# Antibody replacements against an iris glutathione S-transferase

The binder, an antibody Fv, covers a mostly helical surface of glutathione S-transferase zeta class-like isoform X1 from Iris pallida, possibly a single domain of that protein. Every structure and binding outcome here is predicted rather than measured.

Target: MGDKFSRDEKIAWSQHHIARGFTALEKLLKGSAGKYATGDEPLLADVFLAPQIFAAINRFQMDMSAYPTLARINEAYDELPAFQAALPARQPDAPSSA

Starting binder: VH: EVQLLESGGGLVQPGGSLRLSCAASGFTFSEYNMNWVRQAPGKGLEWVSSIRAYTGRTYYADSLKGRFTISRDNSKNTLYLQMNSLRAEDTAVYYCARLGNNENDIWGQGTLVTVSS VL: QSVLTQPPSASGTPGQRVTISCTGTSSDGVYLESLSWYQQLPGTAPKLLIYGNSNRPSGVPNRFSGSKSGTSASLAISGLRSEDFADYYCGTYDYISKRQVFGGGTRLEIK

Predicted structure:
Amino acid sequence: MGDKFSRDEKIAWSQHHIARGFTALEKLLKGSAGKYATGDEPLLADVFLAPQIFAAINRFQMDMSAYPTLARINEAYDELPAFQAALPARQPDAPSSA
Amino acid sequence: EVQLLESGGGLVQPGGSLRLSCAASGFTFSEYNMNWVRQAPGKGLEWVSSIRAYTGRTYYADSLKGRFTISRDNSKNTLYLQMNSLRAEDTAVYYCARLGNNENDIWGQGTLVTVSS
Amino acid sequence: QSVLTQPPSASGTPGQRVTISCTGTSSDGVYLESLSWYQQLPGTAPKLLIYGNSNRPSGVPNRFSGSKSGTSASLAISGLRSEDFADYYCGTYDYISKRQVFGGGTRLEIK
Repeated sequence: MGDKFSRDEKIAWSQHHIARGFTALEKLLKGSAGKYATGDEPLLADVFLAPQIFAAINRFQMDMSAYPTLARINEAYDELPAFQAALPARQPDAPSSA
Repeated sequence: EVQLLESGGGLVQPGGSLRLSCAASGFTFSEYNMNWVRQAPGKGLEWVSSIRAYTGRTYYADSLKGRFTISRDNSKNTLYLQMNSLRAEDTAVYYCARLGNNENDIWGQGTLVTVSS
Repeated sequence: QSVLTQPPSASGTPGQRVTISCTGTSSDGVYLESLSWYQQLPGTAPKLLIYGNSNRPSGVPNRFSGSKSGTSASLAISGLRSEDFADYYCGTYDYISKRQVFGGGTRLEIK
């Protein structure tokens, strides 16, 4: 039996799991986050969280307004040079200039 | 209902100043990044400026050369654009837009700024 | 600086399918991770038509569809109608420069 999910079913499944995780993270972080997830310095938790938020937005089209603490922290990540440098690793497969 | 309403446009001489306002309603204004986008007569859309919801960080198109200042007052649900040292090439309809993630998901009707001697 | 390129015009006849292209240049590190399309009817403000490459906001008919491959994106309009006469813009966010970027626009004419 071909049990492979369609593209839309795979995206919806991923969105569901991301939403569950982000809902739990939002509750956990709401009262304890500083500028970043665990305070005013980026730590290991932020290194894992930043690419997940990026993927949620750009690959899975999640509405981050449902997660205001995560959205705020993500604005702070956007200003960190090291986190910005990691973004080029997600370049399109076929750049137009080639 | 979600709405954005621009005001403050008009006729101004080169070198003059104007302040545009955008009144927001029907959503939690303080949670959304906001844009100004302009369109010169007969031309395409040109991004002008953005302001972040939480950090308040601002960004500007290079063509403005520091002449415009975006700001927001979350207590009044209002976005502003202060335009100084206006030039003929600033003549355009100026739109206020709300950003979803990275897309302009709600637009105002626009306000016309005409810079002419 | 990121650039999005669209043909200046496109045309079709009622009932047909038309596509409008949007191509990013890689010279400034343009990311097309999340492309949007906007419709601007004559004399009106733009409205969001497609976001996240292929998603339709509520109220946008399913005859509008978006797709993306690499740095190239397309808006397809099937079952073309006279009310589809408008200018169409693609747009994206450049994460490196923190700028919104629009294509030059495509005027769609219904013949």

Numbering is sequential along each chain. Binder residues carry VH or VL, and unprefixed residues belong to the target. Each design is built from, and compared with, the best so far, called the reference.

## VH p.Tyr32Glu, VH p.Arg57Met, VL p.Lys98Tyr

The predicted affinity flag for these replacements is sharply down. No reliable pose emerges. In the reference, VH Arg57 and VL Lys98 form salt bridges with Glu79 and Asp78, while VH Tyr32 grazes Ser65. Removing two positive charges opposite an acidic patch is a plausible cause.

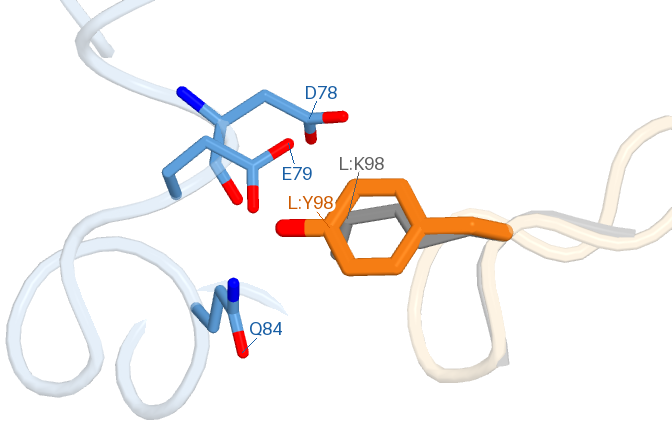
VL p.Lys98Tyr is overlaid on the earlier pose near Asp78, Glu79 and Gln84, with the old side chain gray, the new one orange and target residues blue. The close-ups each come from a single predicted structure, whose polar contacts are dashed; only those that persist from model to model count as bonds in the text.

## VH p.Tyr54Val, VL p.Gly52Asp, VL p.Lys98Tyr

Predicted binding after these replacements deteriorates greatly. The pose is again uncertain. In CDR-H2, VH Tyr54 lies against Ala71, Arg72 and Glu75, a span valine probably cannot cover. VL Gly52 only brushes Gln61, but VL Lys98 gives up its charge again, so the cause may be shared.

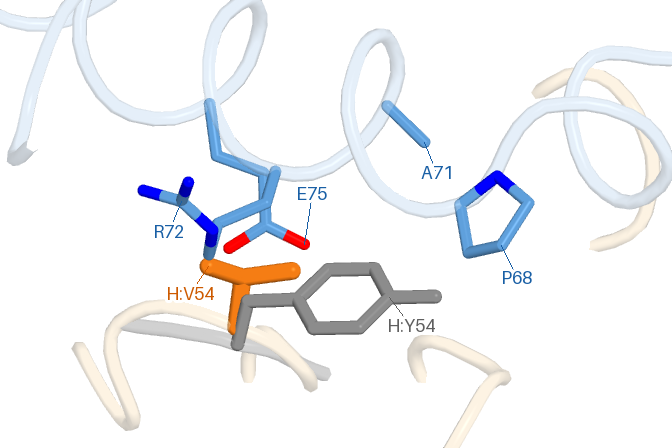
VH p.Tyr54Val is overlaid on the earlier pose beside Pro68, Ala71, Arg72 and Glu75.

## VH p.Glu31Arg, VH p.Glu103Asn, VL p.Asn53Asp

The modelled consequence of this set is much stronger binding. In CDR-H1, VH Glu31 barely reached Ser65, whereas arginine hydrogen-bonds to its backbone and packs against it and Pro68. VH Tyr32 gains a hydrogen bond to Ser65, and VH Tyr54 reaches Pro68. VH Asn103 now grazes Gln61, while VL position 53 still has no steady partner. Arginine's reach is the likeliest contributor, though it is not isolated. All three replacements enter the reference.

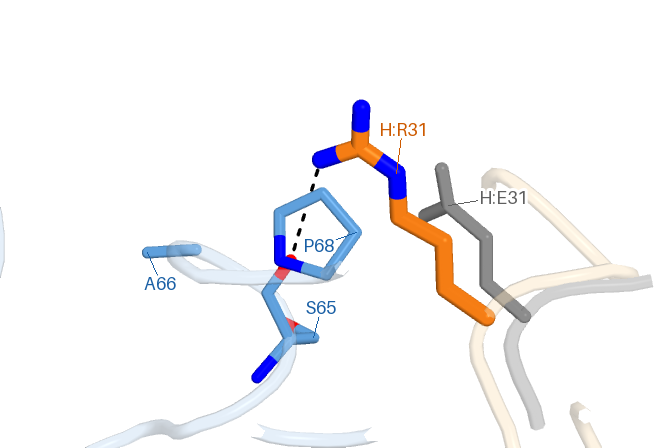
VH p.Glu31Arg is shown with Ser65, Ala66 and Pro68.

## VH p.Asn33Lys, VH p.Ala53Lys, VH p.Asn101Trp

Against the reference, this design is predicted to be far worse. It has no dependable pose. Previously, VH Asn33 brushed Glu75, VH Ala53 made a backbone hydrogen bond to it, and VH Asn101 in CDR-H3 packed against Ile57 and bonded to the Met62 backbone. Larger side chains may crowd these close approaches, even with lysine facing an acid.

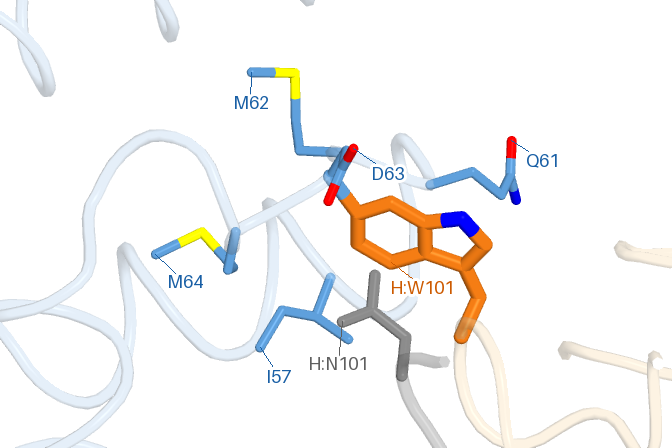
VH p.Asn101Trp is shown with Ile57 and Gln61 through Met64.

## VH p.Tyr54Glu, VH p.Tyr59Phe, VH p.Asn101Glu

Computed affinity for this combination falls steeply. No pose is trustworthy. Glutamate replaces the VH Tyr54 ring beside Glu75 and the neutral VH Asn101 near Asp63, so lost packing and charge repulsion are both candidates. VH Tyr59 had only a faint contact with Glu79.

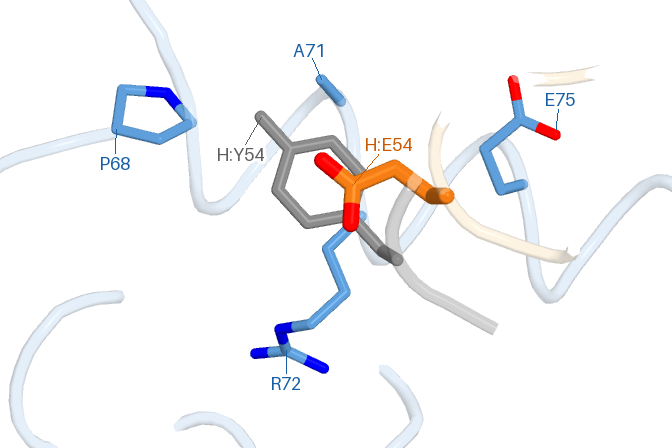
VH p.Tyr54Glu is shown with Pro68, Ala71, Arg72 and Glu75.

## VH p.Arg31Asn, VL p.Tyr93His, VL p.Lys98Ile

Binding after these replacements is expected to deteriorate markedly. VH Asn31 merely skims Ser65 and Pro68, without arginine's hydrogen bond. In CDR-L3, both replaced residues lose their hydrogen bonds to Asp78. VL Ile96 gains packing against Asp78, Gln84 and Leu87, which apparently cannot make up for the polar contacts.

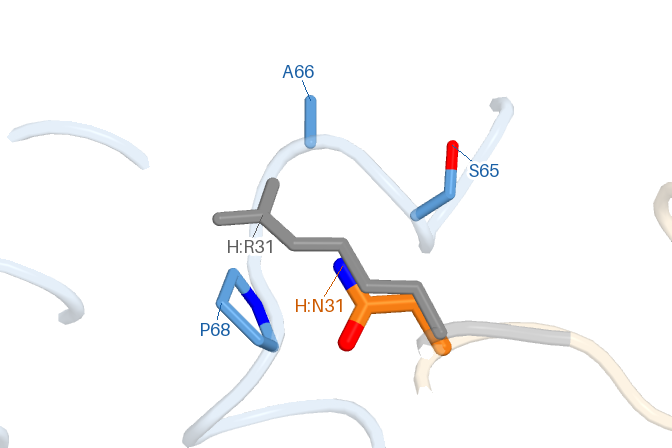
VH p.Arg31Asn is shown with Ser65, Ala66 and Pro68.

## VH p.Tyr32Arg, VH p.Tyr54Ala, VH p.Tyr59Leu

The predicted consequence here is much weaker binding. The pose shifts. VH Arg32 loses tyrosine's hydrogen bond to Ser65, and VH Leu59 leaves Glu79. VH Ala54 keeps Ala71 and Arg72 but loses Pro68 and Glu75, and the VH Ala53 bond to Glu75 also goes. The VH Tyr54 ring may help seat its whole loop.

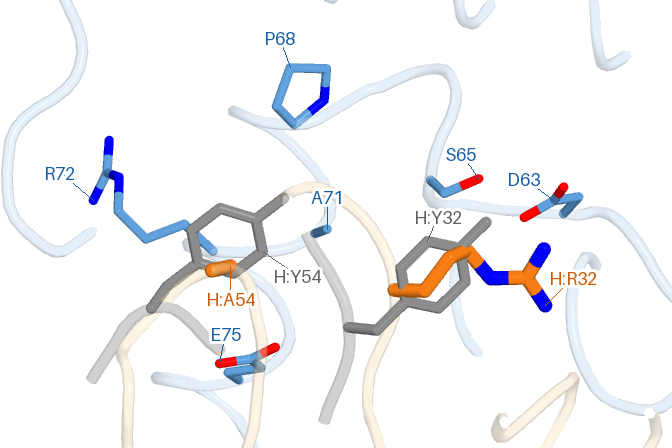
VH p.Tyr54Ala and VH p.Tyr32Arg are shown with Asp63, Ser65, Pro68, Ala71, Arg72 and Glu75.

## VL p.Gly29Asn, VL p.Glu33Asp, VL p.Lys98Asp

This design is modelled as worse than the reference. In a shifted pose, VL position 33 in CDR-L1 trades packing against Phe54 for a backbone hydrogen bond to Gln61, and VL Tyr95 loses Asn58. VL Asp98 gives up lysine's hold on Asp78, plausibly through repulsion. VL position 29 has no steady contact either way.

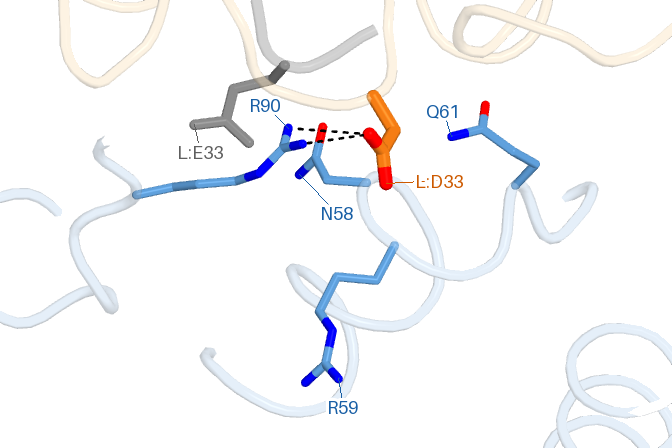
VL p.Glu33Asp is shown near Asn58, Arg59, Gln61 and Arg90, with the old binder overlaid on the new pose.

## VH p.Gly100Arg, VL p.Tyr51Ile, VL p.Ser54Asn

The predicted affinity flag for this set is up. Where glycine had no steady contact, VH Arg100 hydrogen-bonds to the Gln61 backbone and packs against Asp63. In the framework, VL Ile51 keeps tyrosine's packing against Gln61, while VL position 54 stays off the target. VH Asn101 gains a bond to the Met64 backbone, and VL Ser34 one to Asn58. A long hydrogen-bond donor seems to suit this target loop. All three replacements carry forward.

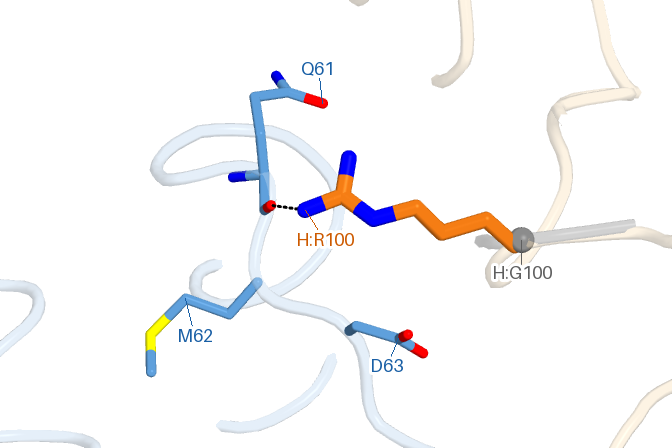
VH p.Gly100Arg is shown with Gln61, Met62 and Asp63.

## VH p.Asn33Pro, VH p.Asp105Lys, VL p.Gly29Ala

Predicted binding after these replacements improves. None of the new residues steadily touches the target, and VH position 33 loses its faint Glu75 contact, so direct contacts do not explain the gain. Proline and alanine may stiffen their loops. The pose shifts: VH Tyr32 bonds to Asp63, VH Asn101 pairs backbone to backbone with Met64, VH Arg100 leaves Gln61 and Asp63 for Asn58, and VH Arg57 stops packing against Glu79. This design becomes the reference.

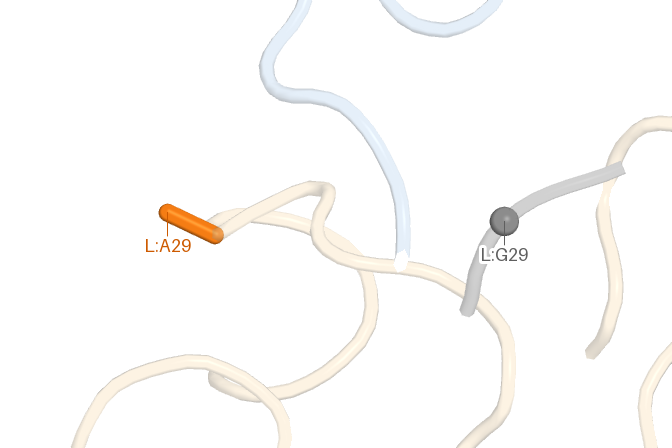
VL p.Gly29Ala is shown with the old binder overlaid on the new pose and no target residue near enough to draw.

## VH p.Arg31Tyr, VH p.Tyr32Leu, VH p.Asn102Lys

The computed consequence of this trio is greatly weakened binding. VH Tyr31 still packs against Ser65 and Pro68 but lacks arginine's hydrogen bond. VH Leu32 has no hydroxyl for Asp63 or Ser65, and VH Lys102 only grazes Asp63, where asparagine packed. Packing alone appears insufficient on this polar stretch.

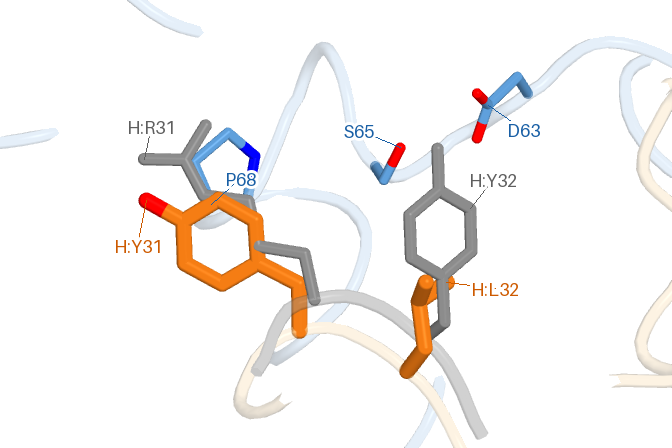
VH p.Arg31Tyr and VH p.Tyr32Leu are shown with Asp63, Ser65 and Pro68.

## VH p.Arg52Ser, VH p.Asn103His, VL p.Tyr93Asn

Relative to the reference, the prediction is far worse. The pose moves. VH Ser52, short and neutral, loses arginine's salt bridge to Asp78 and barely reaches Glu75. This is the likeliest cause, since VH position 103 stays marginal near Gln61 and VL position 93 loses only a light touch on Asn58.

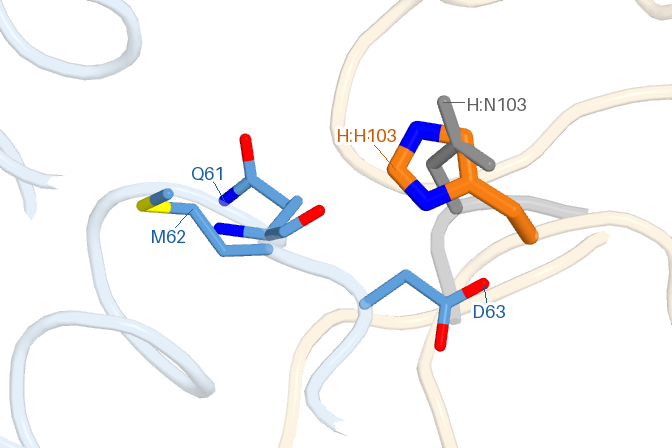
VH p.Asn103His is shown with Gln61, Met62 and Asp63.

## VH p.Tyr54Gln, VL p.Ser27Asn, VL p.Ser34Tyr

Modelled affinity drops heavily with these replacements. VH Gln54 retains Arg72 and Glu75 but loses Pro68 and Ala71. VL position 34 moves from Asn58 to Ile57 and Gln61, while VL position 27 remains free. The added bulk may help drive the pose shift, in which VH Arg31, VH Tyr32 and VH Arg100 each lose a hydrogen bond.

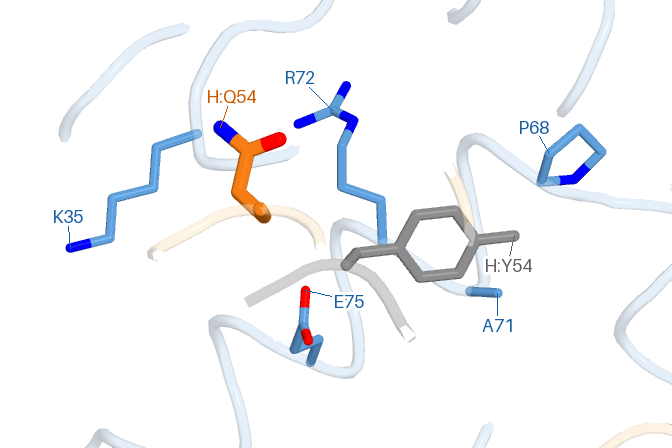
VH p.Tyr54Gln is shown with Lys35, Pro68, Ala71, Arg72 and Glu75.

## VH p.Asn102Val, VL p.Ser26Tyr, VL p.Asp53Gln

Predicted binding after these replacements remains comparable. VH Val102 packs against Asp63 as asparagine did. VL Tyr26 packs against Arg90 and Pro92, where serine only brushed Ser97. VL Gln53 turns the reference's salt bridge with Arg7 into a hydrogen bond. Gains and losses may cancel, and the reference stays.

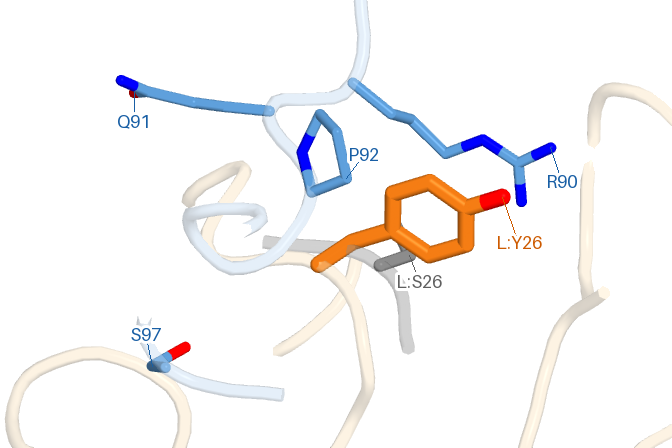
VL p.Ser26Tyr is shown with Arg90, Gln91, Pro92 and Ser97.

## VH p.Arg31Ser, VH p.Tyr32Arg, VH p.Asn101Leu

The expected consequence of this set is substantially weaker binding. The pose shifts, VH Ser31 scarcely reaches Ser65, and VH Leu101 loses the backbone pairing with Met64. VH Arg32 forms a salt bridge with Asp63 but gives up Ser65. One new charge pair apparently cannot replace this hydrogen-bond network.

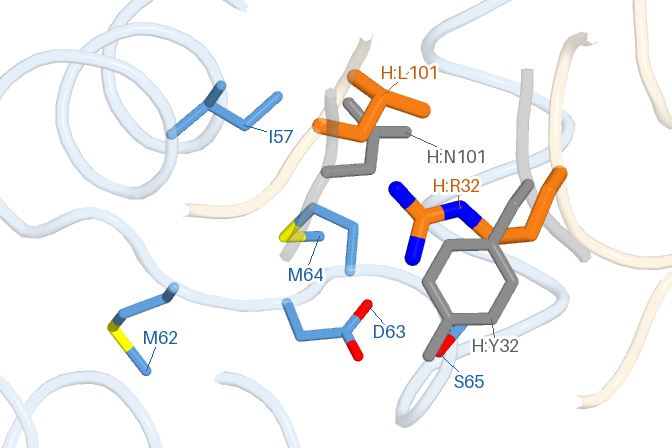
VH p.Asn101Leu and VH p.Tyr32Arg are shown with Ile57 and Met62 through Ser65.

## VL p.Glu33Thr, VL p.Ile51Met, VL p.Gly52Pro

This design is computed to be far worse than the reference. VL Glu33 formed salt bridges with Arg7 and Arg59, whereas threonine only packs against Phe54. VL Met51 loosens contact with Gln61, and VL position 52 drifts from grazing Gln61 to grazing Asn58. The shifted pose also breaks the bridge between VL Asp53 and Arg7, suggesting that this basic patch needs acidic partners.

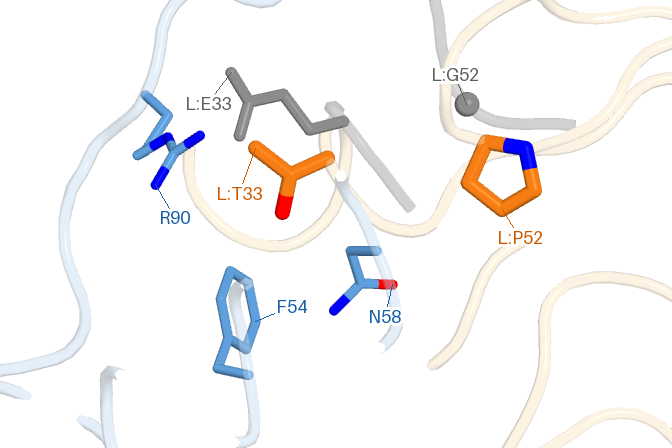
VL p.Glu33Thr and VL p.Gly52Pro are shown near Phe54, Asn58 and Arg90, with the old binder overlaid on the new pose.

## VH p.Tyr54Ala, VL p.Ser26Ile, VL p.Ser34Gly

The predicted affinity flag here is strongly down. VH Ala54 keeps its backbone bond to Glu75 but packs only against Arg72. VL Ile26 leaves Ser97, and VL Gly34 barely meets Asn58, where serine packed. As the pose shifts, VH Arg100 also loses Asn58. The missing ring is again a likely contributor.

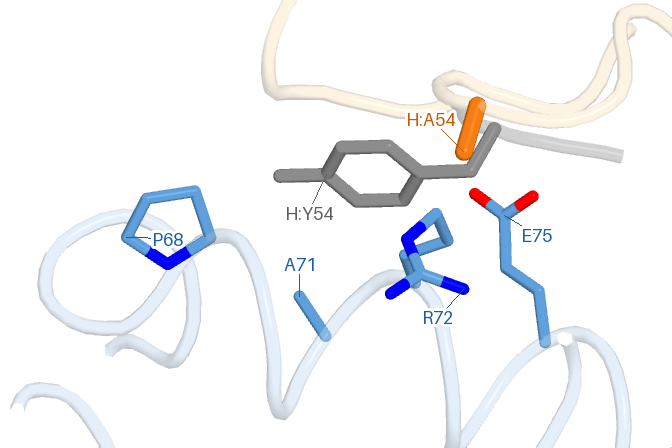
VH p.Tyr54Ala is shown with Pro68, Ala71, Arg72 and Glu75.

## The final design and what the target favors

The best design is the reference established by VH p.Asn33Pro, VH p.Asp105Lys and VL p.Gly29Ala. It also carries VH p.Glu31Arg, p.Gly100Arg and p.Glu103Asn, with VL p.Tyr51Ile, p.Asn53Asp and p.Ser54Asn. Its interface is confidently modelled, and its predicted binding is far better than the start's.

Final binder: VH: EVQLLESGGGLVQPGGSLRLSCAASGFTFSRYPMNWVRQAPGKGLEWVSSIRAYTGRTYYADSLKGRFTISRDNSKNTLYLQMNSLRAEDTAVYYCARLRNNNNKIWGQGTLVTVSS VL: QSVLTQPPSASGTPGQRVTISCTGTSSDAVYLESLSWYQQLPGTAPKLLIIGDNNRPSGVPNRFSGSKSGTSASLAISGLRSEDFADYYCGTYDYISKRQVFGGGTRLEIK

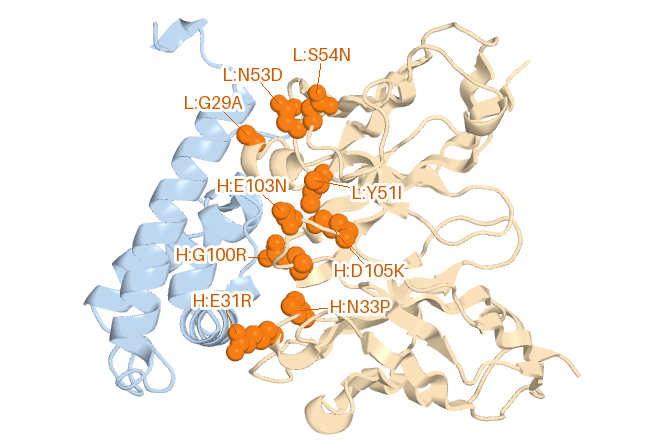
The final complex shows the target in pale blue, the binder in pale orange and side chains differing from the start as orange spheres.

Because replacements come in groups, each preference is an inference. The predictions favor a broad aromatic at VH Tyr54, spanning Pro68 to Glu75, while VH Ala53 and VH Thr55 hydrogen-bond to Glu75. From Asn58 to Ser65 they favor hydrogen-bond partners: VH Arg31, VH Tyr32, VH Arg100 and the compact VH Asn101.

They also favor matched charges, with VH Arg52 and VL Lys98 facing Asp78, and the long acid VL Glu33 facing Arg7 and Arg59. VL Tyr95, never replaced, covers the hydrophobic Phe54, Leu87 and Ala89. VH position 102 and VL positions 26 and 53 appear more tolerant.

The predictions disfavor shrinking VH Tyr54, enlarging VH Asn101, removing the positive charges opposite Asp78, and trading the CDR-H1 hydrogen bonds for packing alone.